Designing a nanobody against a bacterial hemerythrin-like protein

The target is a bacterial hemerythrin-like domain-containing protein. The site lies on its helices, where hydrophobic Leu, Ile and Phe side chains sit among polar and charged ones, including several glutamates.

Target sequence: MGKIIWSSAYSVQSAFIDHQHQILVGIVNDFNQAIARGEGMKTAYSILNRLIQYAEQHFRDEEKLMEIARYPAEQLQAHIREHEKLTEDIFRHGENWHSYGKEALPEIGRFLKEWLLDHILTSDMKYSKYVANVDDAFLSVR

Starting nanobody: QVQLQESGGGLVQAGGSLRLSCAASGNTDSIYFMGWYRQAPGKEREFVAAIFSSGRTIYADSVKGRFTISRDNAKNTVYLQMNSLKPEDTAVYYCASGFGEYWGQGTQVTVSS

In silico complex, binder last:
Amino acid sequence: MGKIIWSSAYSVQSAFIDHQHQILVGIVNDFNQAIARGEGMKTAYSILNRLIQYAEQHFRDEEKLMEIARYPAEQLQAHIREHEKLTEDIFRHGENWHSYGKEALPEIGRFLKEWLLDHILTSDMKYSKYVANVDDAFLSVR
Amino acid sequence: QVQLQESGGGLVQAGGSLRLSCAASGNTDSIYFMGWYRQAPGKEREFVAAIFSSGRTIYADSVKGRFTISRDNAKNTVYLQMNSLKPEDTAVYYCASGFGEYWGQGTQVTVSS
């Protein structure tokens, strides 16, 4: 399973959010590398817990930035629902793992890679023009 | 280590309500989120709801609008308020912390039609 290599094509024109996306990429890469090395279920659970922890914080920050940037309210609510669904899907995959053990790990690894890249390249790109000039305002209210 | 103890299950008529509790003890400072899962006879365990230390909540689509997860930080206790119960909600409900790390022993919820 290939490592995600960060590219300027993933930029949403917010240095703050781009940094958080790079951290998420790193955690997903850690998970898939742990699988490739044959590391055990305890390590995989630890990495997945790190992922959900960081993703929840990232979604809160992203939603606040979009609000400050005046992203249209209906589209912001749809984006929030997408974050909720992505988070629910992570919980569901973690539970499938409980049922199927280490045999589920490669499927979870593919899901995490697709989950992250698809969200950035489709949904997050929609707000890039709104946020391009508001990082300073967001950072001062943090 | 973290220990989780559920309570509050029982028999209730369709349309009724129950409130489940999950008390956490042990090394609870490391708990970032807690959640509820359920398993009906002959079915796979499924996610119900989770609450993060930030207060953010996540619900499975099948329970949105009917169930509410909340927490009392002082007691390290998470609650699941279940309203408008349906026979399909009949299951053993498990409290959990972390993916696969800590589970309670489960509490039975039975919803009669």

Nothing here is tested in a laboratory: structures and effects on binding alike come from computation. Numbering is sequential along each chain, not by an antibody scheme. Every change is to the binder, and each variant is built on and compared with the current lead, initially the starting nanobody.

What happens with R56K and G98R? In CDR2, Arg56 lies against target Glu56 and forms a salt bridge with Glu63, while CDR3's Gly98 grazes target Asn49.

Result: The modelled interface deteriorates sharply. Lys56 pairs with target Glu88 instead, and Arg98 contacts Asn49. Keeping the positive charge does not keep the Glu63 bridge, perhaps because lysine lacks arginine's reach.

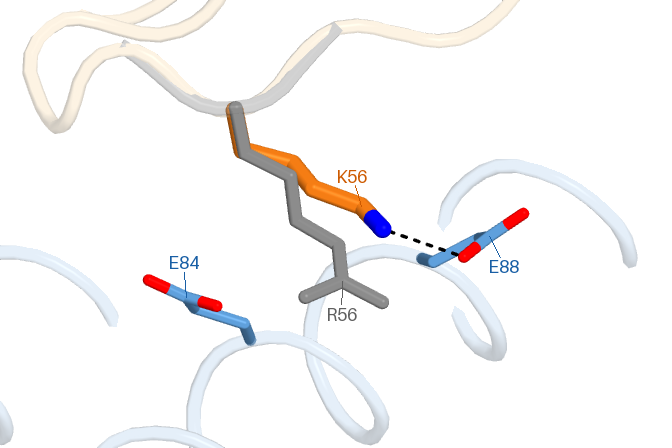
R56K near target Glu84 and Glu88, with the old binder overlaid on the new pose; close-ups show old side chains gray, new ones orange and target residues blue. Throughout, dashed lines are the polar contacts of just the one model drawn; only those that persist from model to model count as bonds in the text.

How about F52Y with F99E? Binder Phe52 touches target Ile52, Glu56, Thr87 and Phe91. Binder Phe99 nestles among target Leu48, Ile52, Ile90, Phe91 and Gly94.

Result: The pair is predicted to diminish binding. Tyr52 hydrogen-bonds to Thr87 but leaves Phe91, and Glu99 touches only target Tyr45 and Leu48. A carboxylate probably suits this greasy pocket poorly.

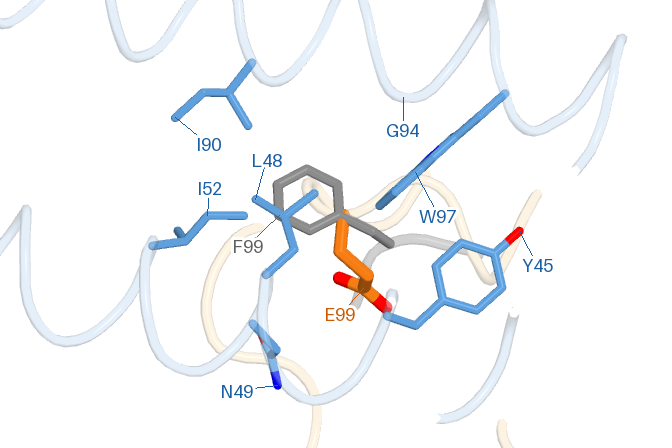
F99E with target Leu48, Ile52, Ile90 and Gly94.

What does E101L do to a CDR3 position that only brushes target Asn49?

Result: Predicted binding weakens. Leu101 reaches target Lys42 and Tyr45, but framework Glu44 and Arg45 lose hold of target Tyr100 and Glu95. The gain may not cover those losses.

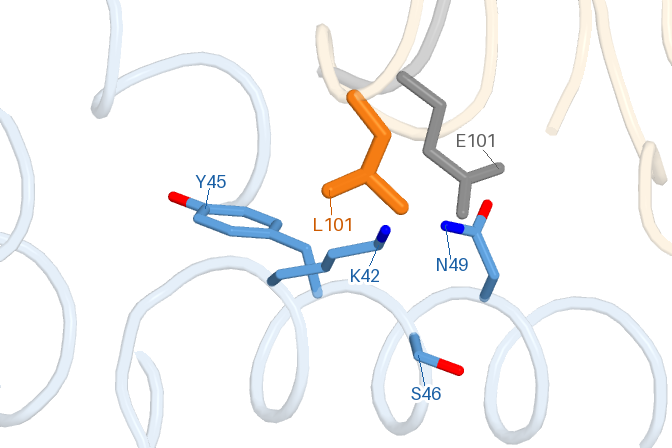
E101L with target Lys42, Tyr45 and Asn49.

How do R56Y and I58F fare? Binder Arg56 bridges to target Glu63, and Ile58 rests against target Glu84, Thr87 and Glu88.

Result: This variant is predicted to diminish binding greatly. Tyr56 hydrogen-bonds to Glu88, while Phe58 meets Glu88 and Phe91 but leaves Glu84 and Thr87. Losing the Glu63 bridge is again a plausible cost.

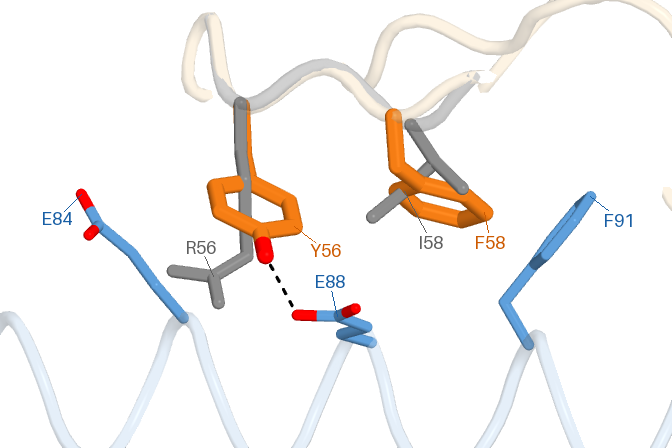
R56Y and I58F with target Glu84, Glu88 and Phe91, the old binder overlaid on the new pose.

What follows from Y32H and S54N? Binder Tyr32, in CDR1, and Ser54 both hydrogen-bond to target Glu56, and they touch Gln53 and Arg60 respectively.

Result: The modelled interface deteriorates. His32 bonds to Gln53, and Asn54 only skims Glu56 and Arg60. Giving up both bonds to Glu56 together may be the price.

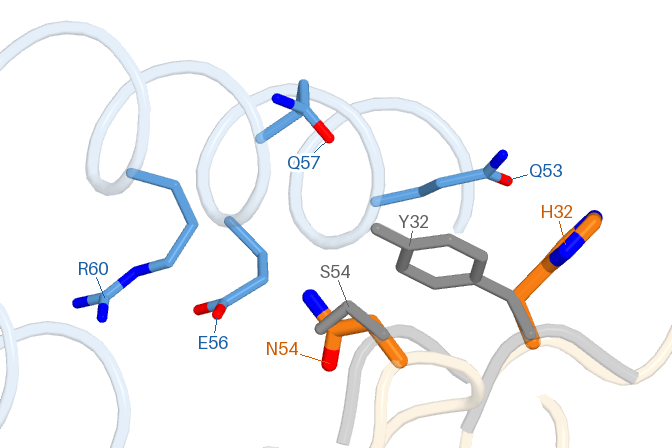
Y32H and S54N with target Gln53, Glu56 and Arg60.

Suppose we make Y32R and F52K? The binder's Tyr32 bonds to target Glu56, and its Phe52 contacts target Ile52 and Phe91.

Result: Predicted binding falls steeply, and no reliable binding arrangement emerges. There are no contacts to interpret, though lysine would seem a poor partner for that hydrophobic surface.

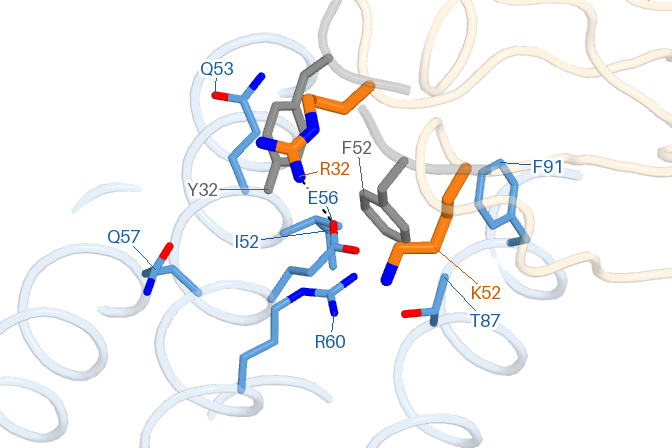
F52K and Y32R with target Ile52, Gln53, Glu56 and Phe91.

What about F52L with F99W? Both of these binder phenylalanines touch target Ile52 and Phe91.

Result: The modelled interface deteriorates badly. Trp99 makes broad contact, adding target Tyr45 and Trp97, but Leu52 lets go of Ile52 and Thr87. Leucine may cover too little, or tryptophan may crowd the pocket; the pair cannot tell us which.

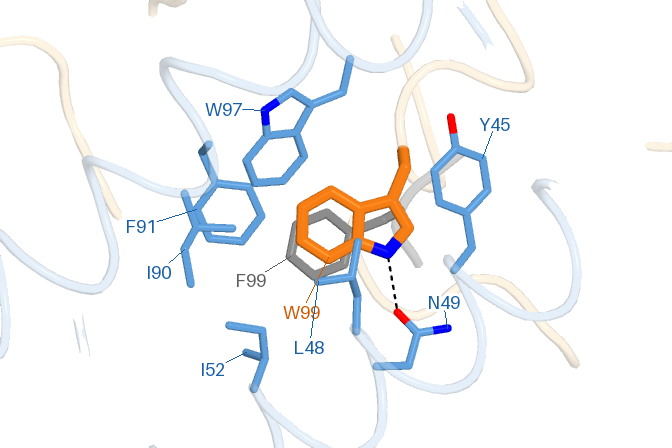
F99W with target Tyr45, Leu48, Ile52, Phe91 and Trp97.

Where do S54F and F99Q take us? Binder Ser54 bonds to target Glu56, and Phe99 fills the pocket by target Leu48 and Ile90.

Result: They are predicted to diminish binding severely, and the nanobody cannot be placed with confidence. A polar amide in the pocket and a bulky ring at 54 are both suspects.

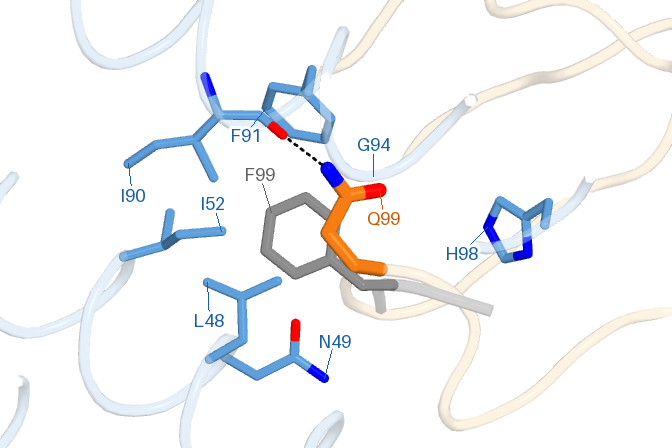
F99Q with target Leu48, Ile52, Ile90 and Phe91.

What comes of F52W and S54R? Binder Phe52 spans target Ile52, Glu56, Thr87 and Phe91, while Ser54 sits by Glu56 and Arg60.

Result: Binding is expected to weaken. Arg54 forms salt bridges with target Glu56 and Glu63, but the nanobody shifts and Trp52 keeps only Thr87 and Phe91. The new charge pairs apparently cannot make up for the altered fit.

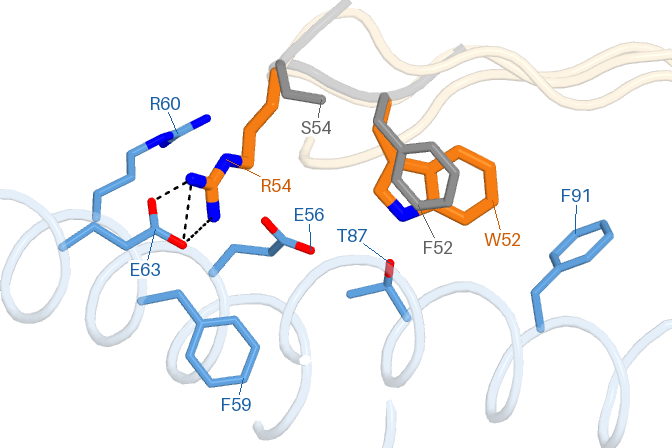
F52W and S54R with target Glu56, Glu63, Thr87 and Phe91, the old binder overlaid on the new pose.

And Y59R with F99Y? Binder Tyr59 hardly meets target Glu88, whereas Phe99 occupies the hydrophobic pocket.

Result: Predicted binding is essentially unchanged, so the current lead stays. Arg59 remains peripheral. Tyr99 keeps the pocket contacts, adds target Trp97 and hydrogen-bonds to the backbone of Ile90 and Gly94, which may offset the cost of burying its hydroxyl.

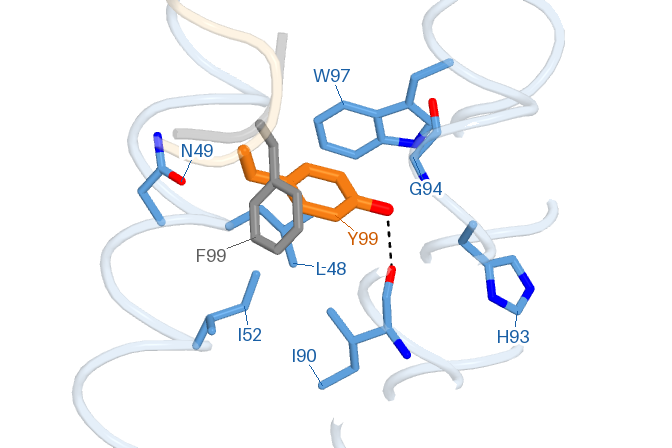
F99Y with target Ile52, Ile90, Gly94 and Trp97.

What do I31T and F99L bring? CDR1's Ile31 has no lasting target contact, while Phe99 sits in the pocket, its backbone bonded to target Asn49.

Result: The pair is predicted to boost binding and becomes the current lead. Thr31 also lacks a steady partner. Leu99 preserves the pocket contacts and backbone bond and adds target Trp97. A flexible hydrophobic side chain may fit more comfortably, though neither change is tested alone.

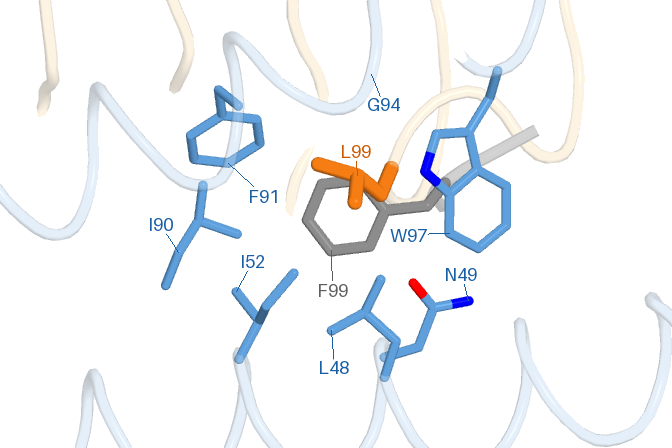
F99L with target Leu48, Ile52, Ile90, Phe91 and Trp97.

What if we make F33P, at a CDR1 position touching target Asn49, Ile52 and Phe91?

Result: The modelled interface improves, and Pro33 joins the current lead. It keeps Ile52 and Phe91, while binder Tyr32, Gly98 and Leu99 gain contacts with Asn49. The loops may settle better together, even though Tyr32 loses its bond to target Glu56.

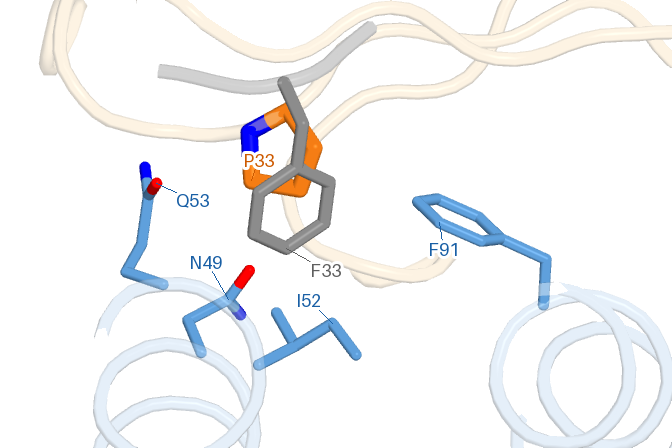
F33P with target Asn49, Ile52 and Phe91.

How does S54P play out, given binder Ser54's hydrogen bond to target Glu56?

Result: The modelled interface holds about level, and Ser54 stays. Pro54 makes only glancing contact, but binder Arg56 gains a salt bridge and backbone bond to Glu56, possibly compensating.

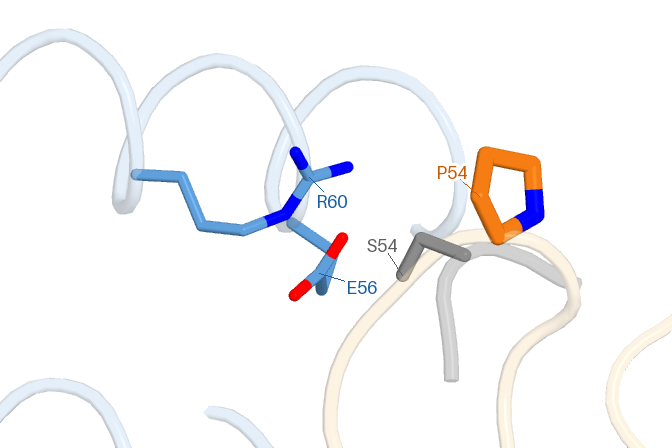
S54P with target Glu56 and Arg60.

What of Y32T with S54F? Binder Tyr32 now leans on target Asn49, and Ser54 bonds to Glu56.

Result: A large drop in binding is predicted. Thr32 scarcely reaches Asn49, Phe54 only grazes target Arg60, and binder Gly98 loses its Asn49 bond. Both new side chains seem to give up contacts without replacing them.

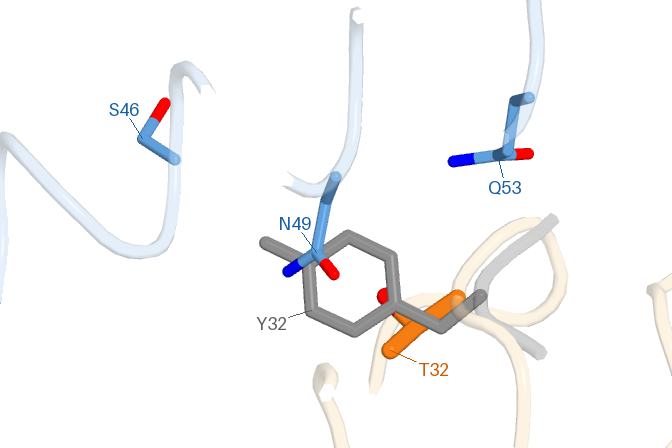
Y32T with target Ser46, Asn49 and Gln53.

What happens with T31S and P33W? In the current lead, Thr31's backbone bonds to target Gln53, and Pro33 touches target Ile52 and Phe91.

Result: Together they are predicted to boost binding, and both are carried forward. Ser31 has no stable contact and Trp33 touches only Phe91, but binder Tyr32 returns to Gln53 and Glu44 bonds to target Asn96. The local contacts do not explain the gain.

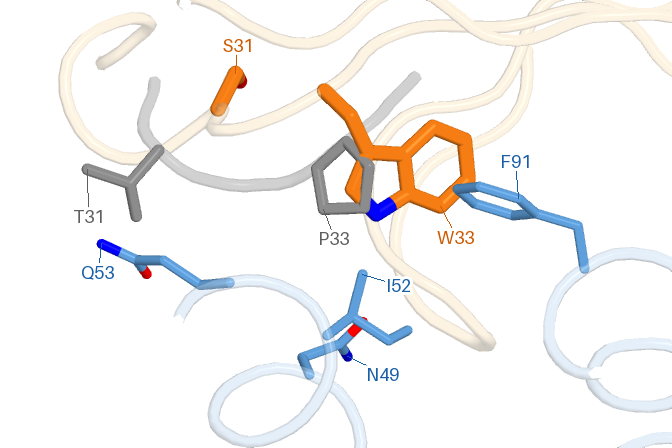
P33W and T31S with target Asn49, Ile52, Gln53 and Phe91.

How do I58T and Y59K compare? Binder Ile58 lies across target Glu84, Thr87, Glu88 and Phe91, with Tyr59 at the fringe of Glu88.

Result: The modelled interface deteriorates. Thr58 retains only Thr87 and Phe91, and Lys59 hardly engages Glu88. The smaller, more polar threonine probably covers this helix less well.

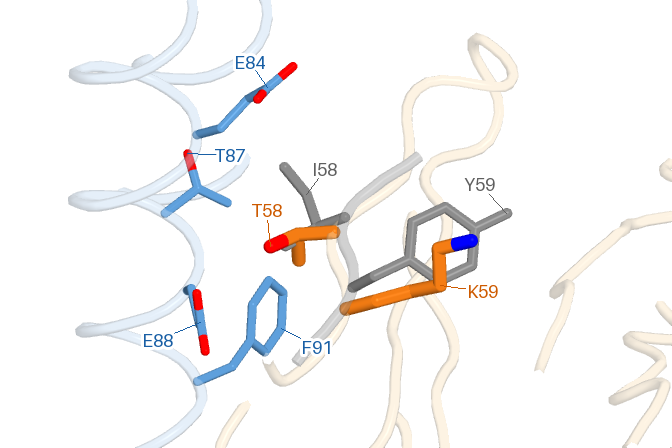
I58T and Y59K with target Glu84, Thr87, Glu88 and Phe91.

The best design overall carries I31S, F33W and F99L relative to the start. It is predicted to bind far better than the starting nanobody, with a confidently modelled interface.

Final sequence: QVQLQESGGGLVQAGGSLRLSCAASGNTDSSYWMGWYRQAPGKEREFVAAIFSSGRTIYADSVKGRFTISRDNAKNTVYLQMNSLKPEDTAVYYCASGLGEYWGQGTQVTVSS

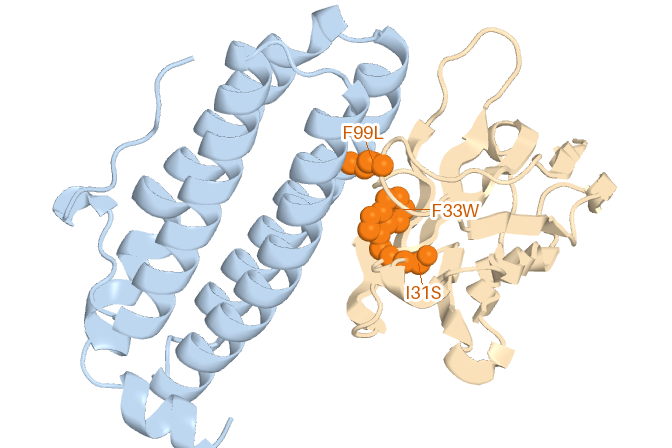
The final complex, with the target pale blue, the binder pale orange and side chains that differ from the start as orange spheres.

So what does this target want? The predictions favor hydrophobic cover for target Phe91, supplied by binder Trp33, Phe47, Ala50, Phe52 and Ile58. At binder position 99 they favor leucine beside target Leu48, Ile52 and Gly94, with a backbone bond to Asn49; phenylalanine and tyrosine also serve. Position 33 accepts shapes as different as proline and tryptophan.

Around this core, they favor binder Arg56 bridging to target Glu63, Tyr32 near Gln53 and Glu56, and a compact residue, serine or proline, at 54. The framework takes part too, with Tyr37 and Trp103 against target Glu95, and Glu44 bonded to Asn96 and Tyr100.

The predictions argue against glutamate, glutamine or tryptophan at 99, bulk at 54, leucine at 101, and replacing Tyr32, Phe52, Arg56 or Ile58. Most of these warnings come from paired changes, so individual blame remains uncertain.